A tryptophan on a beta strand, with a phenylalanine on another strand and a short run of alanines and glycine in a nearby loop, marks the site on the sulfurtransferase TusB from Methylomonas that an antibody Fv was designed against. The structures and changes in binding described here were all predicted by computation, and none was measured.

Target sequence: MLHIVASSPVRPEWLERIGSGDDVVLLDAAALSARAGHRDNPLLQSVLDRECGVFVLREYAEACGLAPDAAMAGVAWTDYAGLVDLTVKHPVAHTWR

Starting Fv: VH: QVQLVQSGAEVKKPGSSVKVSCKASGGSFRTFLISWVRQAPGQGLEWMGWIDPGSGKANYAQKFQGRVIITADESSNTAYMELNSLKSEDTAVYYCAKLGQLYFFAGGGLYSPALDIWGQGTMVTVSS VL: DIVLTQTPLSLPVSLGDQASISCRSSQSVVDSYGFDSLHWYLQKPGQSPKLLIYKVSNRASGVPDRFSGSGSGTDFTLKISRVEAEDLGVYFCSQNVRRYVFTFGAGTKLELK

Predicted structure:
Amino acid sequence: MLHIVASSPVRPEWLERIGSGDDVVLLDAAALSARAGHRDNPLLQSVLDRECGVFVLREYAEACGLAPDAAMAGVAWTDYAGLVDLTVKHPVAHTWR
Amino acid sequence: QVQLVQSGAEVKKPGSSVKVSCKASGGSFRTFLISWVRQAPGQGLEWMGWIDPGSGKANYAQKFQGRVIITADESSNTAYMELNSLKSEDTAVYYCAKLGQLYFFAGGGLYSPALDIWGQGTMVTVSS
Amino acid sequence: DIVLTQTPLSLPVSLGDQASISCRSSQSVVDSYGFDSLHWYLQKPGQSPKLLIYKVSNRASGVPDRFSGSGSGTDFTLKISRVEAEDLGVYFCSQNVRRYVFTFGAGTKLELK
Repeated sequence: MLHIVASSPVRPEWLERIGSGDDVVLLDAAALSARAGHRDNPLLQSVLDRECGVFVLREYAEACGLAPDAAMAGVAWTDYAGLVDLTVKHPVAHTWR
Repeated sequence: QVQLVQSGAEVKKPGSSVKVSCKASGGSFRTFLISWVRQAPGQGLEWMGWIDPGSGKANYAQKFQGRVIITADESSNTAYMELNSLKSEDTAVYYCAKLGQLYFFAGGGLYSPALDIWGQGTMVTVSS
Repeated sequence: DIVLTQTPLSLPVSLGDQASISCRSSQSVVDSYGFDSLHWYLQKPGQSPKLLIYKVSNRASGVPDRFSGSGSGTDFTLKISRVEAEDLGVYFCSQNVRRYVFTFGAGTKLELK
């Protein structure tokens, strides 16, 4: 399953049902949750610990002033083409607002 | 640019412990993933474990579980690897290395998560 | 654990020769995103390893185009089109299909005849 998170702060109940092989994409304001030291980092780390991917869309990160070297470890950077590939990988997607 | 500078060579007796340091510069240390890899004389490379300095989370190769402790200190931008109960077969060069940035772009992206920056290595000799 | 078997373990060459090094994995190194997580390092005498090729075929910064990588799944090859003196050393393949967990091949020593 692909979990699309579009707002910050990220709520634990949005991601509590994540299973191995699911992925999370941080869009819009949610991209800031990936900044190293952000209060949502422990929740995102729990996702990474379940062998799931956490992705930031480069276009939103750049708009928020988040550089790759300022993001928490283990977060992957993608673009719109990579987002399309994630939607192909996951036939079911859900957006959390 | 990112650099990793390790502590100097050490000579240890069997049964003792060693703690090797790895100081990072030229980046944001809390965002790195640091791995430790060793190489016995004339041998190949052996992965020991990793640490996330930002969270303090570490994980170890099964072979070293219970003997190795990997830590990080954000205030000094330094990672540490401590190997306990040393034996002569622990004689090796110990490297720290940084995992590269994760990129996922259609068509292969800009960079792969390999060990892209390596420290100079620390020779640890275990002899009676 | 995923075992990487390199062949040959020693590869004597003359300068200007083409060289070919094989790495075979005990199981697939294709990750859940479809990438082969297979890399090559060069360790020159007295130096630390340096990243040469990542994700099968991508040259790291500053690596000359005489180096090429190919393969998929379990069978991978590193080729040097014309060996130069600075290419001598030990070549390691490596995998991290589980992102943070690495295994290495035993190495291939590229040396002069």

Numbering runs sequentially along each chain. Antibody residues are labelled VH or VL, and residues without a chain label belong to the target.

In the starting model, CDR-H3 lay along the target strand carrying W77, with VH L102 and VH F104 hydrogen bonded to it backbone to backbone. VH F104 and VL Y33 both rested against F55 and L86. CDR-H1 covered the loop from D69 to A73, while salt bridges joined VH K57 to D49 and VL R98 to E51.

The first trial was VH D52H in CDR-H2, where the aspartate only grazed the target's Q45 and A73. The model rated the result less likely to bind than the start. It could not place the histidine variant reliably, so any explanation is tentative, but the ring may have been too bulky for this spot.

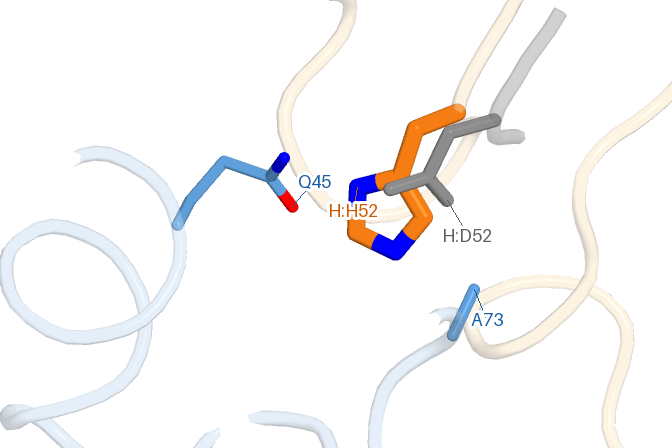
VH D52H near target Q45 and A73, with the old side chain in gray, the new one in orange and target residues in blue. Dashes in these pictures mark polar contacts in a single prediction; the text goes by what most predictions agree on, which may be fewer bonds.

The second trial paired VH D52N, at that same lightly engaged position, with VH F105Y in CDR-H3, where phenylalanine lay against R58, T78 and D79. This design was more likely to bind, by the model, and became the best design so far, so both changes were carried forward. The asparagine hydrogen bonded to Q45, while the tyrosine kept only the contact with D79. A neutral amide of about aspartate's size plausibly made a better partner for glutamine, although the credit cannot be divided between the changes.

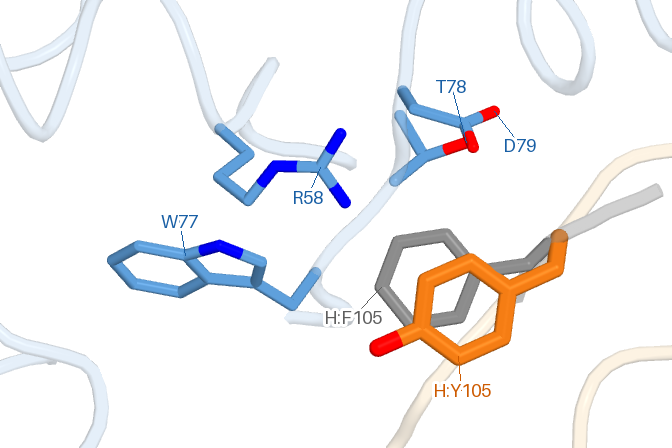
VH F105Y with target R58, W77, T78 and D79.

Next came VL R99N in CDR-L3, replacing an arginine that brushed L48, C52, G53 and G74. By the model, binding became less likely. The asparagine made only a glancing contact with E51. Arginine's reach, or its positive charge near an acidic part of the target, may have been worth more than its faint contacts suggested.

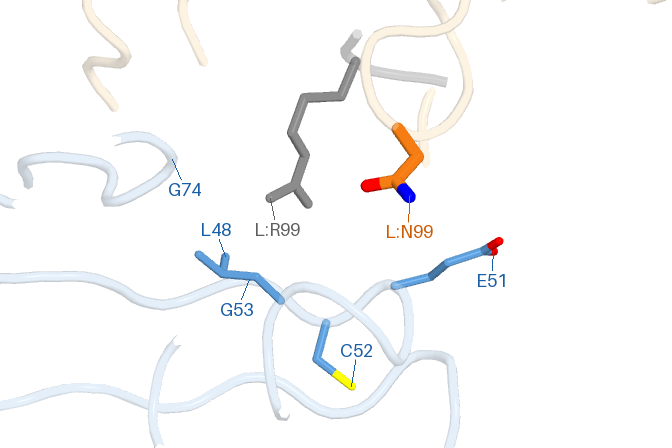
VL R99N with target L48, E51, C52, G53 and G74.

The fourth trial combined VH T31K and VH K57Y. The threonine, in CDR-H1, had hydrogen bonded to the backbone of D69 and sat against A70 and A71; the lysine, in CDR-H2, had formed the salt bridge with D49. The model judged the pair far less likely to bind than the best design so far, and gave no dependable arrangement for the complex. Crowding against the alanine-rich loop and loss of the charge pair were both possible causes.

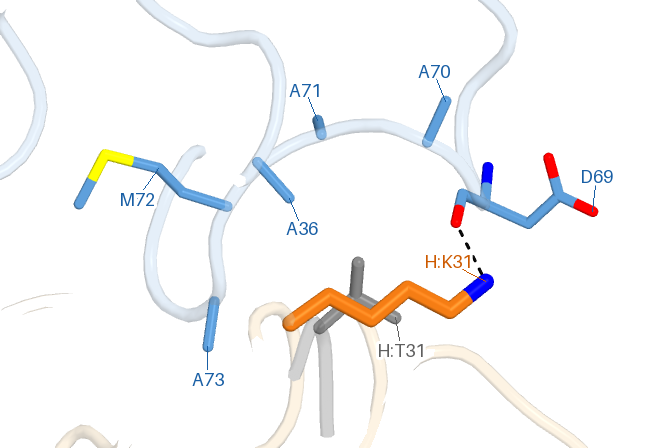
VH T31K beside target A36 and the loop from D69 to A73.

In the fifth trial, VH G100D and VH F104L were made together in CDR-H3. The glycine had no consistent target contact, whereas the phenylalanine touched F55, T78, G82, D85 and L86 and hydrogen bonded through its backbone to W77 and T78. The variant was less likely to bind in the model. The aspartate found no partner, and the leucine merely skimmed W77. VH S55 gained contact with Q45, but contacts with D49, P68 and A81 disappeared. Leucine probably could not anchor the loop as the broad ring had, though replacing the glycine may also have altered the loop's shape.

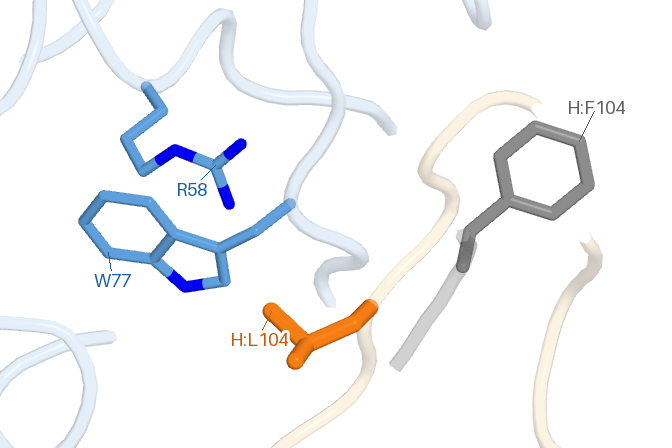
VH F104L with target R58 and W77, the old binder laid onto the new pose.

VH K57M and VH Y105H followed, at the lysine paired with D49 and the tyrosine resting on D79. Together they left the Fv less likely to bind, according to the model. The methionine lay against Q45, the histidine added a hydrogen bond to D79, and VL Y100 came into firmer contact with G74. However, the salt bridge was gone, as were interactions with A71, V75 and D85. The new hydrogen bond apparently did not make up for these losses.

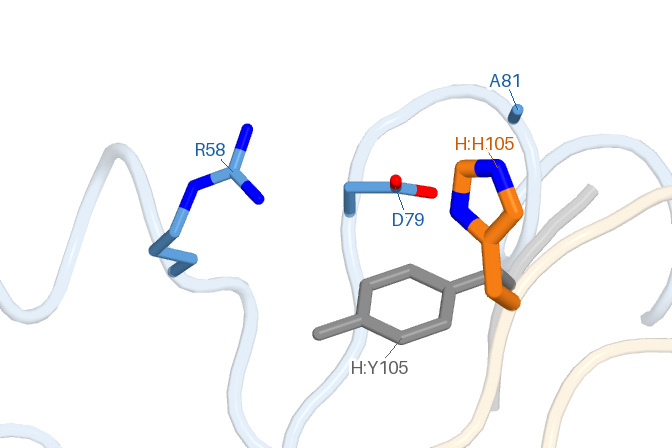
VH Y105H with target R58, D79 and A81.

The seventh trial, VL Y100W, enlarged a CDR-L3 ring that had only just reached the target's G74. The model found it about as likely to bind as the best design so far, and it was not kept. Tryptophan settled against G74, VH K57 reached Q45, and VH Y111 engaged G53 and the backbone of V54. Meanwhile, VH Q101 lost its hold on P68 and V75, and VH F104 lost side-chain contact with T78. The gains and losses seem to have cancelled.

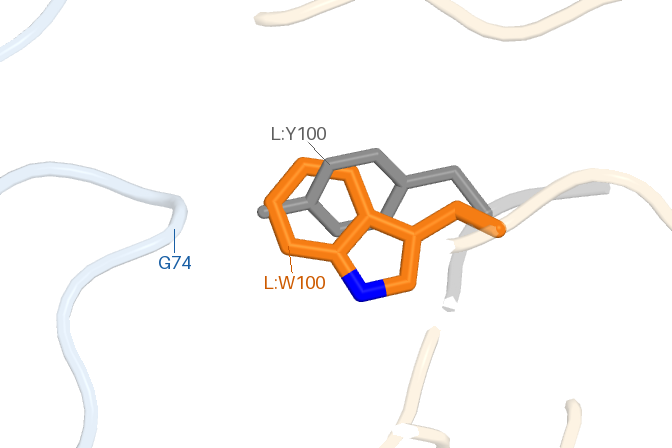
VL Y100W next to target G74.

The eighth trial joined VH Y105F, reverting the residue on D79, to VL Y33W in CDR-L1. That VL tyrosine had hydrogen bonded to D23 while lying against D23, F55, L86 and K89. Binding was far less likely, by the model. The restored phenylalanine touched R58, and the tryptophan kept the same neighbours but lacked the bond to D23. VL S32 also lost a hydrogen bond to K89, and contacts with D49 and D85 loosened. Since the starting design had managed with VH F105, the missing VL hydroxyl and the larger ring were the natural suspects, though neither was tested alone.

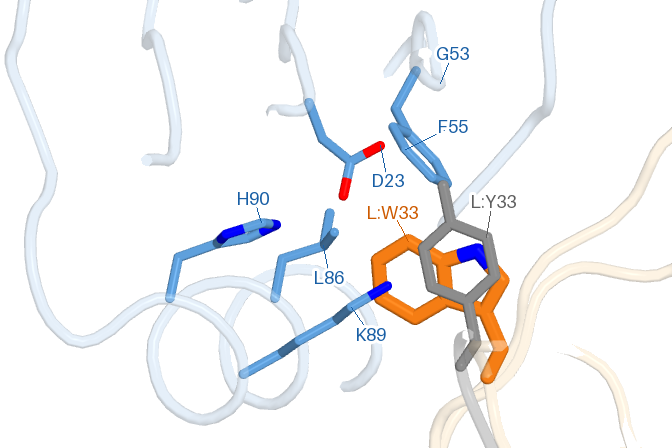
VL Y33W with target D23, G53, F55, L86, K89 and H90.

The ninth trial changed VH G107, a CDR-H3 glycine in faint contact with D85, to give VH G107V. The modelled chance of binding fell. Valine made no lasting contact, so the interface itself explained little. Glycine allows backbone angles that a branched residue resists, and the loop may have needed them.

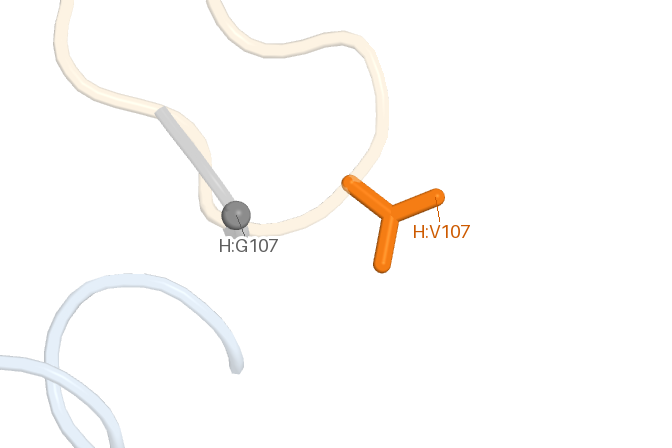
VH G107V with the old binder laid onto the new pose and no target residue close enough to be drawn.

Then VH T31W was tried alone, replacing the threonine that met the D69 backbone, A70 and A71. The model considered this design far less likely to bind and could not settle on a placement for it. As with lysine earlier, a large side chain may have had no room against the loop, and here no second change could share the blame.

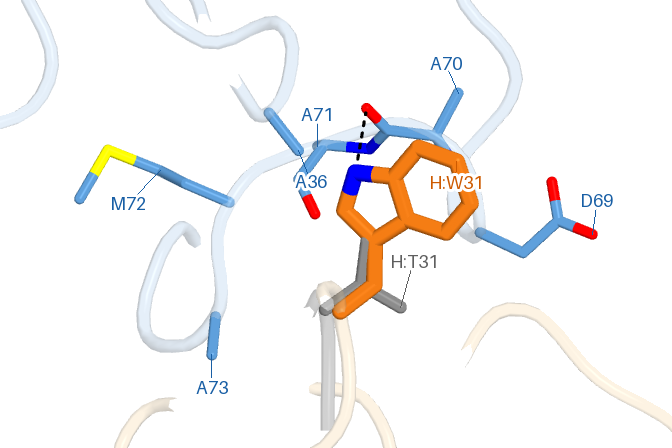
VH T31W beside target A36 and the loop from D69 to A73.

The eleventh trial was VL Y100F, which removed the hydroxyl from the ring at the edge of G74. It was more likely to bind, by the model, and was carried forward in the new best design so far. Phenylalanine nestled against both L48 and G74. In CDR-H2, VH N52 gained a hydrogen bond to the A73 backbone, and VH S55 met N41 and hydrogen bonded to Q45, although VH K57 sat less closely on D49. This nonpolar patch probably suited a plain ring better than tyrosine's polar tip or the bulkier tryptophan, which had reached G74 but not L48.

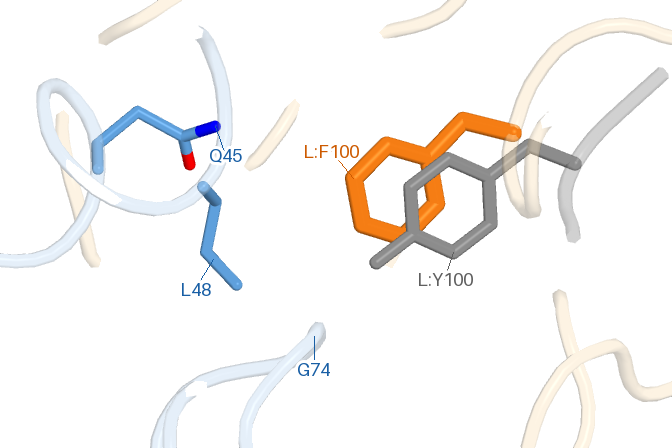
VL Y100F with target Q45, L48 and G74.

VH T31M and VH S55R made up the twelfth trial. The threonine now rested on D69, A70 and A71, and the serine touched N41, Q45 and M72, with a hydrogen bond to Q45. In the model, the resulting Fv was far less likely to bind. Methionine kept the threonine's contacts, while arginine lay on P42 and Q45 without the hydrogen bond. VH L33 gained contact with A73, but VH N52 lost its bond there and VH K57 left Q45. Disruption of the polar network around Q45 was a plausible cause, and the longer residue at VH 31 may have contributed.

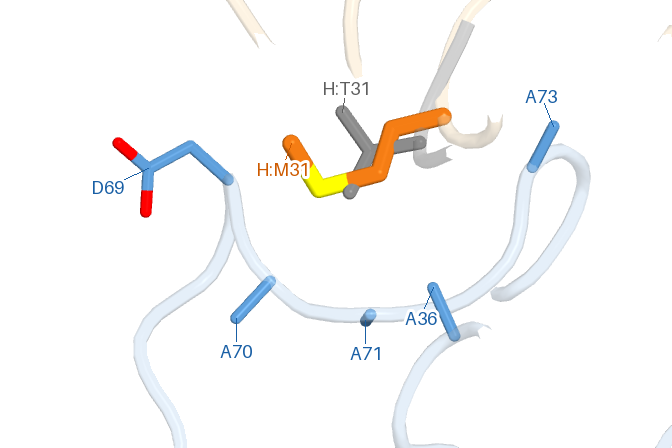
VH T31M with target A36, D69, A70, A71 and A73.

The thirteenth trial altered CDR-H3 neighbours with VH L102V and VH Y103W. The leucine had touched G74 and A76 and paired with the W77 backbone, and the tyrosine had leaned on W77. The model rated this combination more likely to bind, so both changes entered the best design so far. Valine gave up G74 but kept A76 and the backbone bond, while tryptophan spanned both P68 and W77. Valine favors strand geometry and an indole offers a broad face to proline, so either or both could have helped.

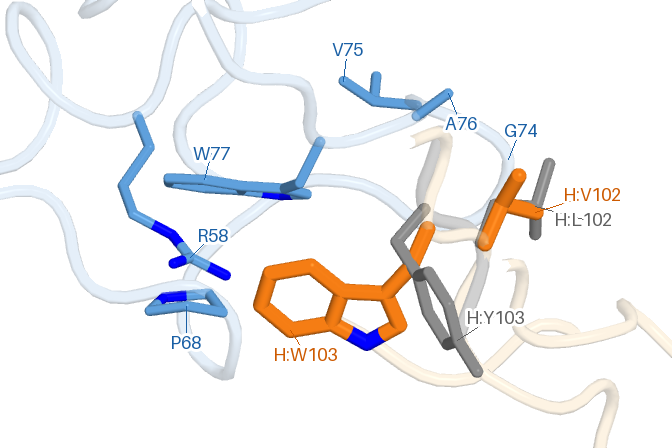
VH L102V and VH Y103W with target R58, P68, G74, V75, A76 and W77.

The fourteenth trial returned to CDR-H2 with VH W50H and VH N52R. The tryptophan had rested on Q45, and the asparagine had hydrogen bonded to Q45 and the A73 backbone. These changes made binding less likely, by the model. Histidine had no stable contact, and arginine kept the A73 bond but only lay against Q45. VH T31 gained a backbone bond to A73, whereas VH S55 drew back from N41 and Q45, and VH R30 from G37. Once again, a poorer fit around Q45 was a reasonable explanation.

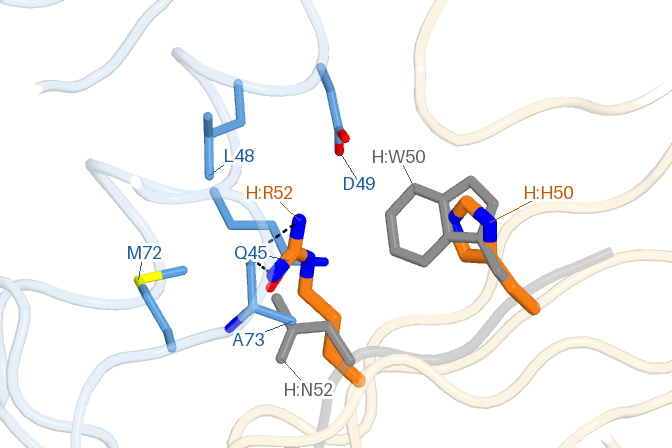
VH N52R and VH W50H with target Q45, L48, D49, M72 and A73.

In the fifteenth trial, VH V102L was combined with VH Y105G. The valine had touched A76 and bonded to the W77 backbone, while the tyrosine by now lay on R58 and D79 and hydrogen bonded to R58. The design came out of the model less likely to bind. Leucine recovered G74, but glycine barely reached D79 and G82, and VH A106 slipped off A81. Removing the ring probably cost support at this end of the loop, although the return to leucine could also have mattered.

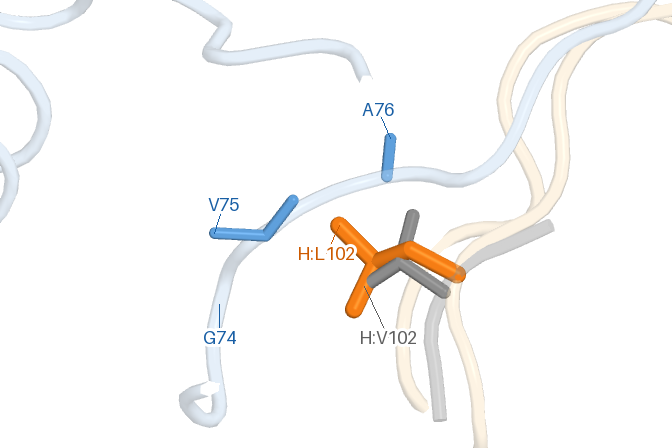
VH V102L with target G74, V75 and A76.

The sixteenth trial paired VH F104Y with VL R99Y. The phenylalanine occupied its site among F55, T78, G82, D85 and L86, and the arginine now hydrogen bonded to the backbone of C52. By the model, this Fv was less likely to bind. VH Y104 preserved all the phenylalanine's contacts, but VL Y99 found no steady partner, and VH Y105 lost its hydrogen bond to R58. Losing the arginine was a plausible cause, given the earlier VL R99N result, though burying a hydroxyl at VH 104 could have carried a cost too.

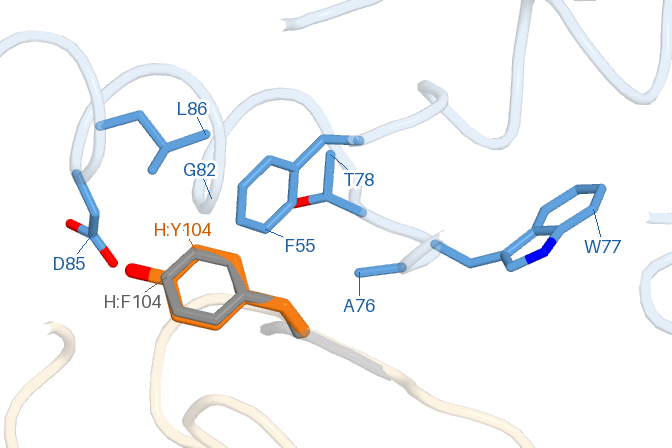
VH F104Y with target F55, A76, W77, T78, G82, D85 and L86.

The best design overall came from the thirteenth trial and carried VH D52N, VH L102V, VH Y103W, VH F105Y and VL Y100F. The model rated it far more likely to bind than the start, with moderate confidence in the predicted interface.

Final Fv: VH: QVQLVQSGAEVKKPGSSVKVSCKASGGSFRTFLISWVRQAPGQGLEWMGWINPGSGKANYAQKFQGRVIITADESSNTAYMELNSLKSEDTAVYYCAKLGQVWFYAGGGLYSPALDIWGQGTMVTVSS VL: DIVLTQTPLSLPVSLGDQASISCRSSQSVVDSYGFDSLHWYLQKPGQSPKLLIYKVSNRASGVPDRFSGSGSGTDFTLKISRVEAEDLGVYFCSQNVRRFVFTFGAGTKLELK

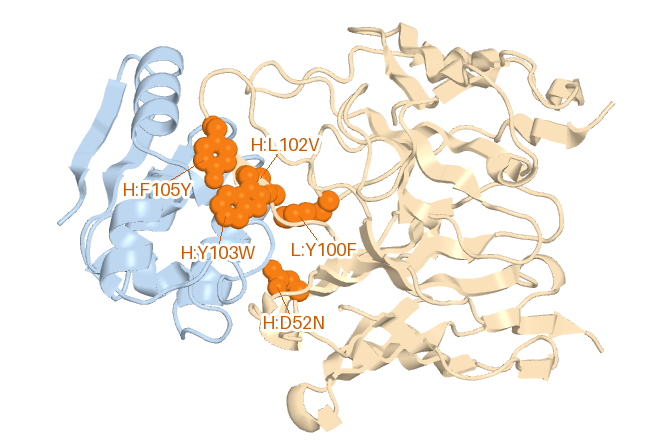
The whole final complex, with the target in pale blue, the Fv in pale orange and the side chains that differ from the start as orange spheres.

For this target, the predictions favor a CDR-H3 that pairs with the W77 backbone and presents aromatic rings around it: VH F104 against F55 and L86, VH W103 across P68 and W77, and VH Y105 against R58 and D79. A compact valine at VH 102 accompanied them, although the preferences at VH 102 to 105 rest on paired changes. On the VL side, they favor a nonpolar phenylalanine at VL 100 for L48 and G74, and a tyrosine at VL 33 whose hydroxyl can reach D23. Around Q45, they favor small hydrogen-bonding residues, VH N52 and VH S55, alongside VH W50. Basic side chains appear to suit the stretch from D49 to C52, where VH K57 and VL R98 formed salt bridges and VL R99 bonded to the backbone.

The predictions weigh most clearly against enlarging VH T31 beside the alanine-rich loop. They also discourage bulky residues at VH 52, valine in place of VH G107, and replacing VL R99, and, with less certainty, giving up the VH F104 ring, the VL Y33 hydroxyl or the salt bridge to D49.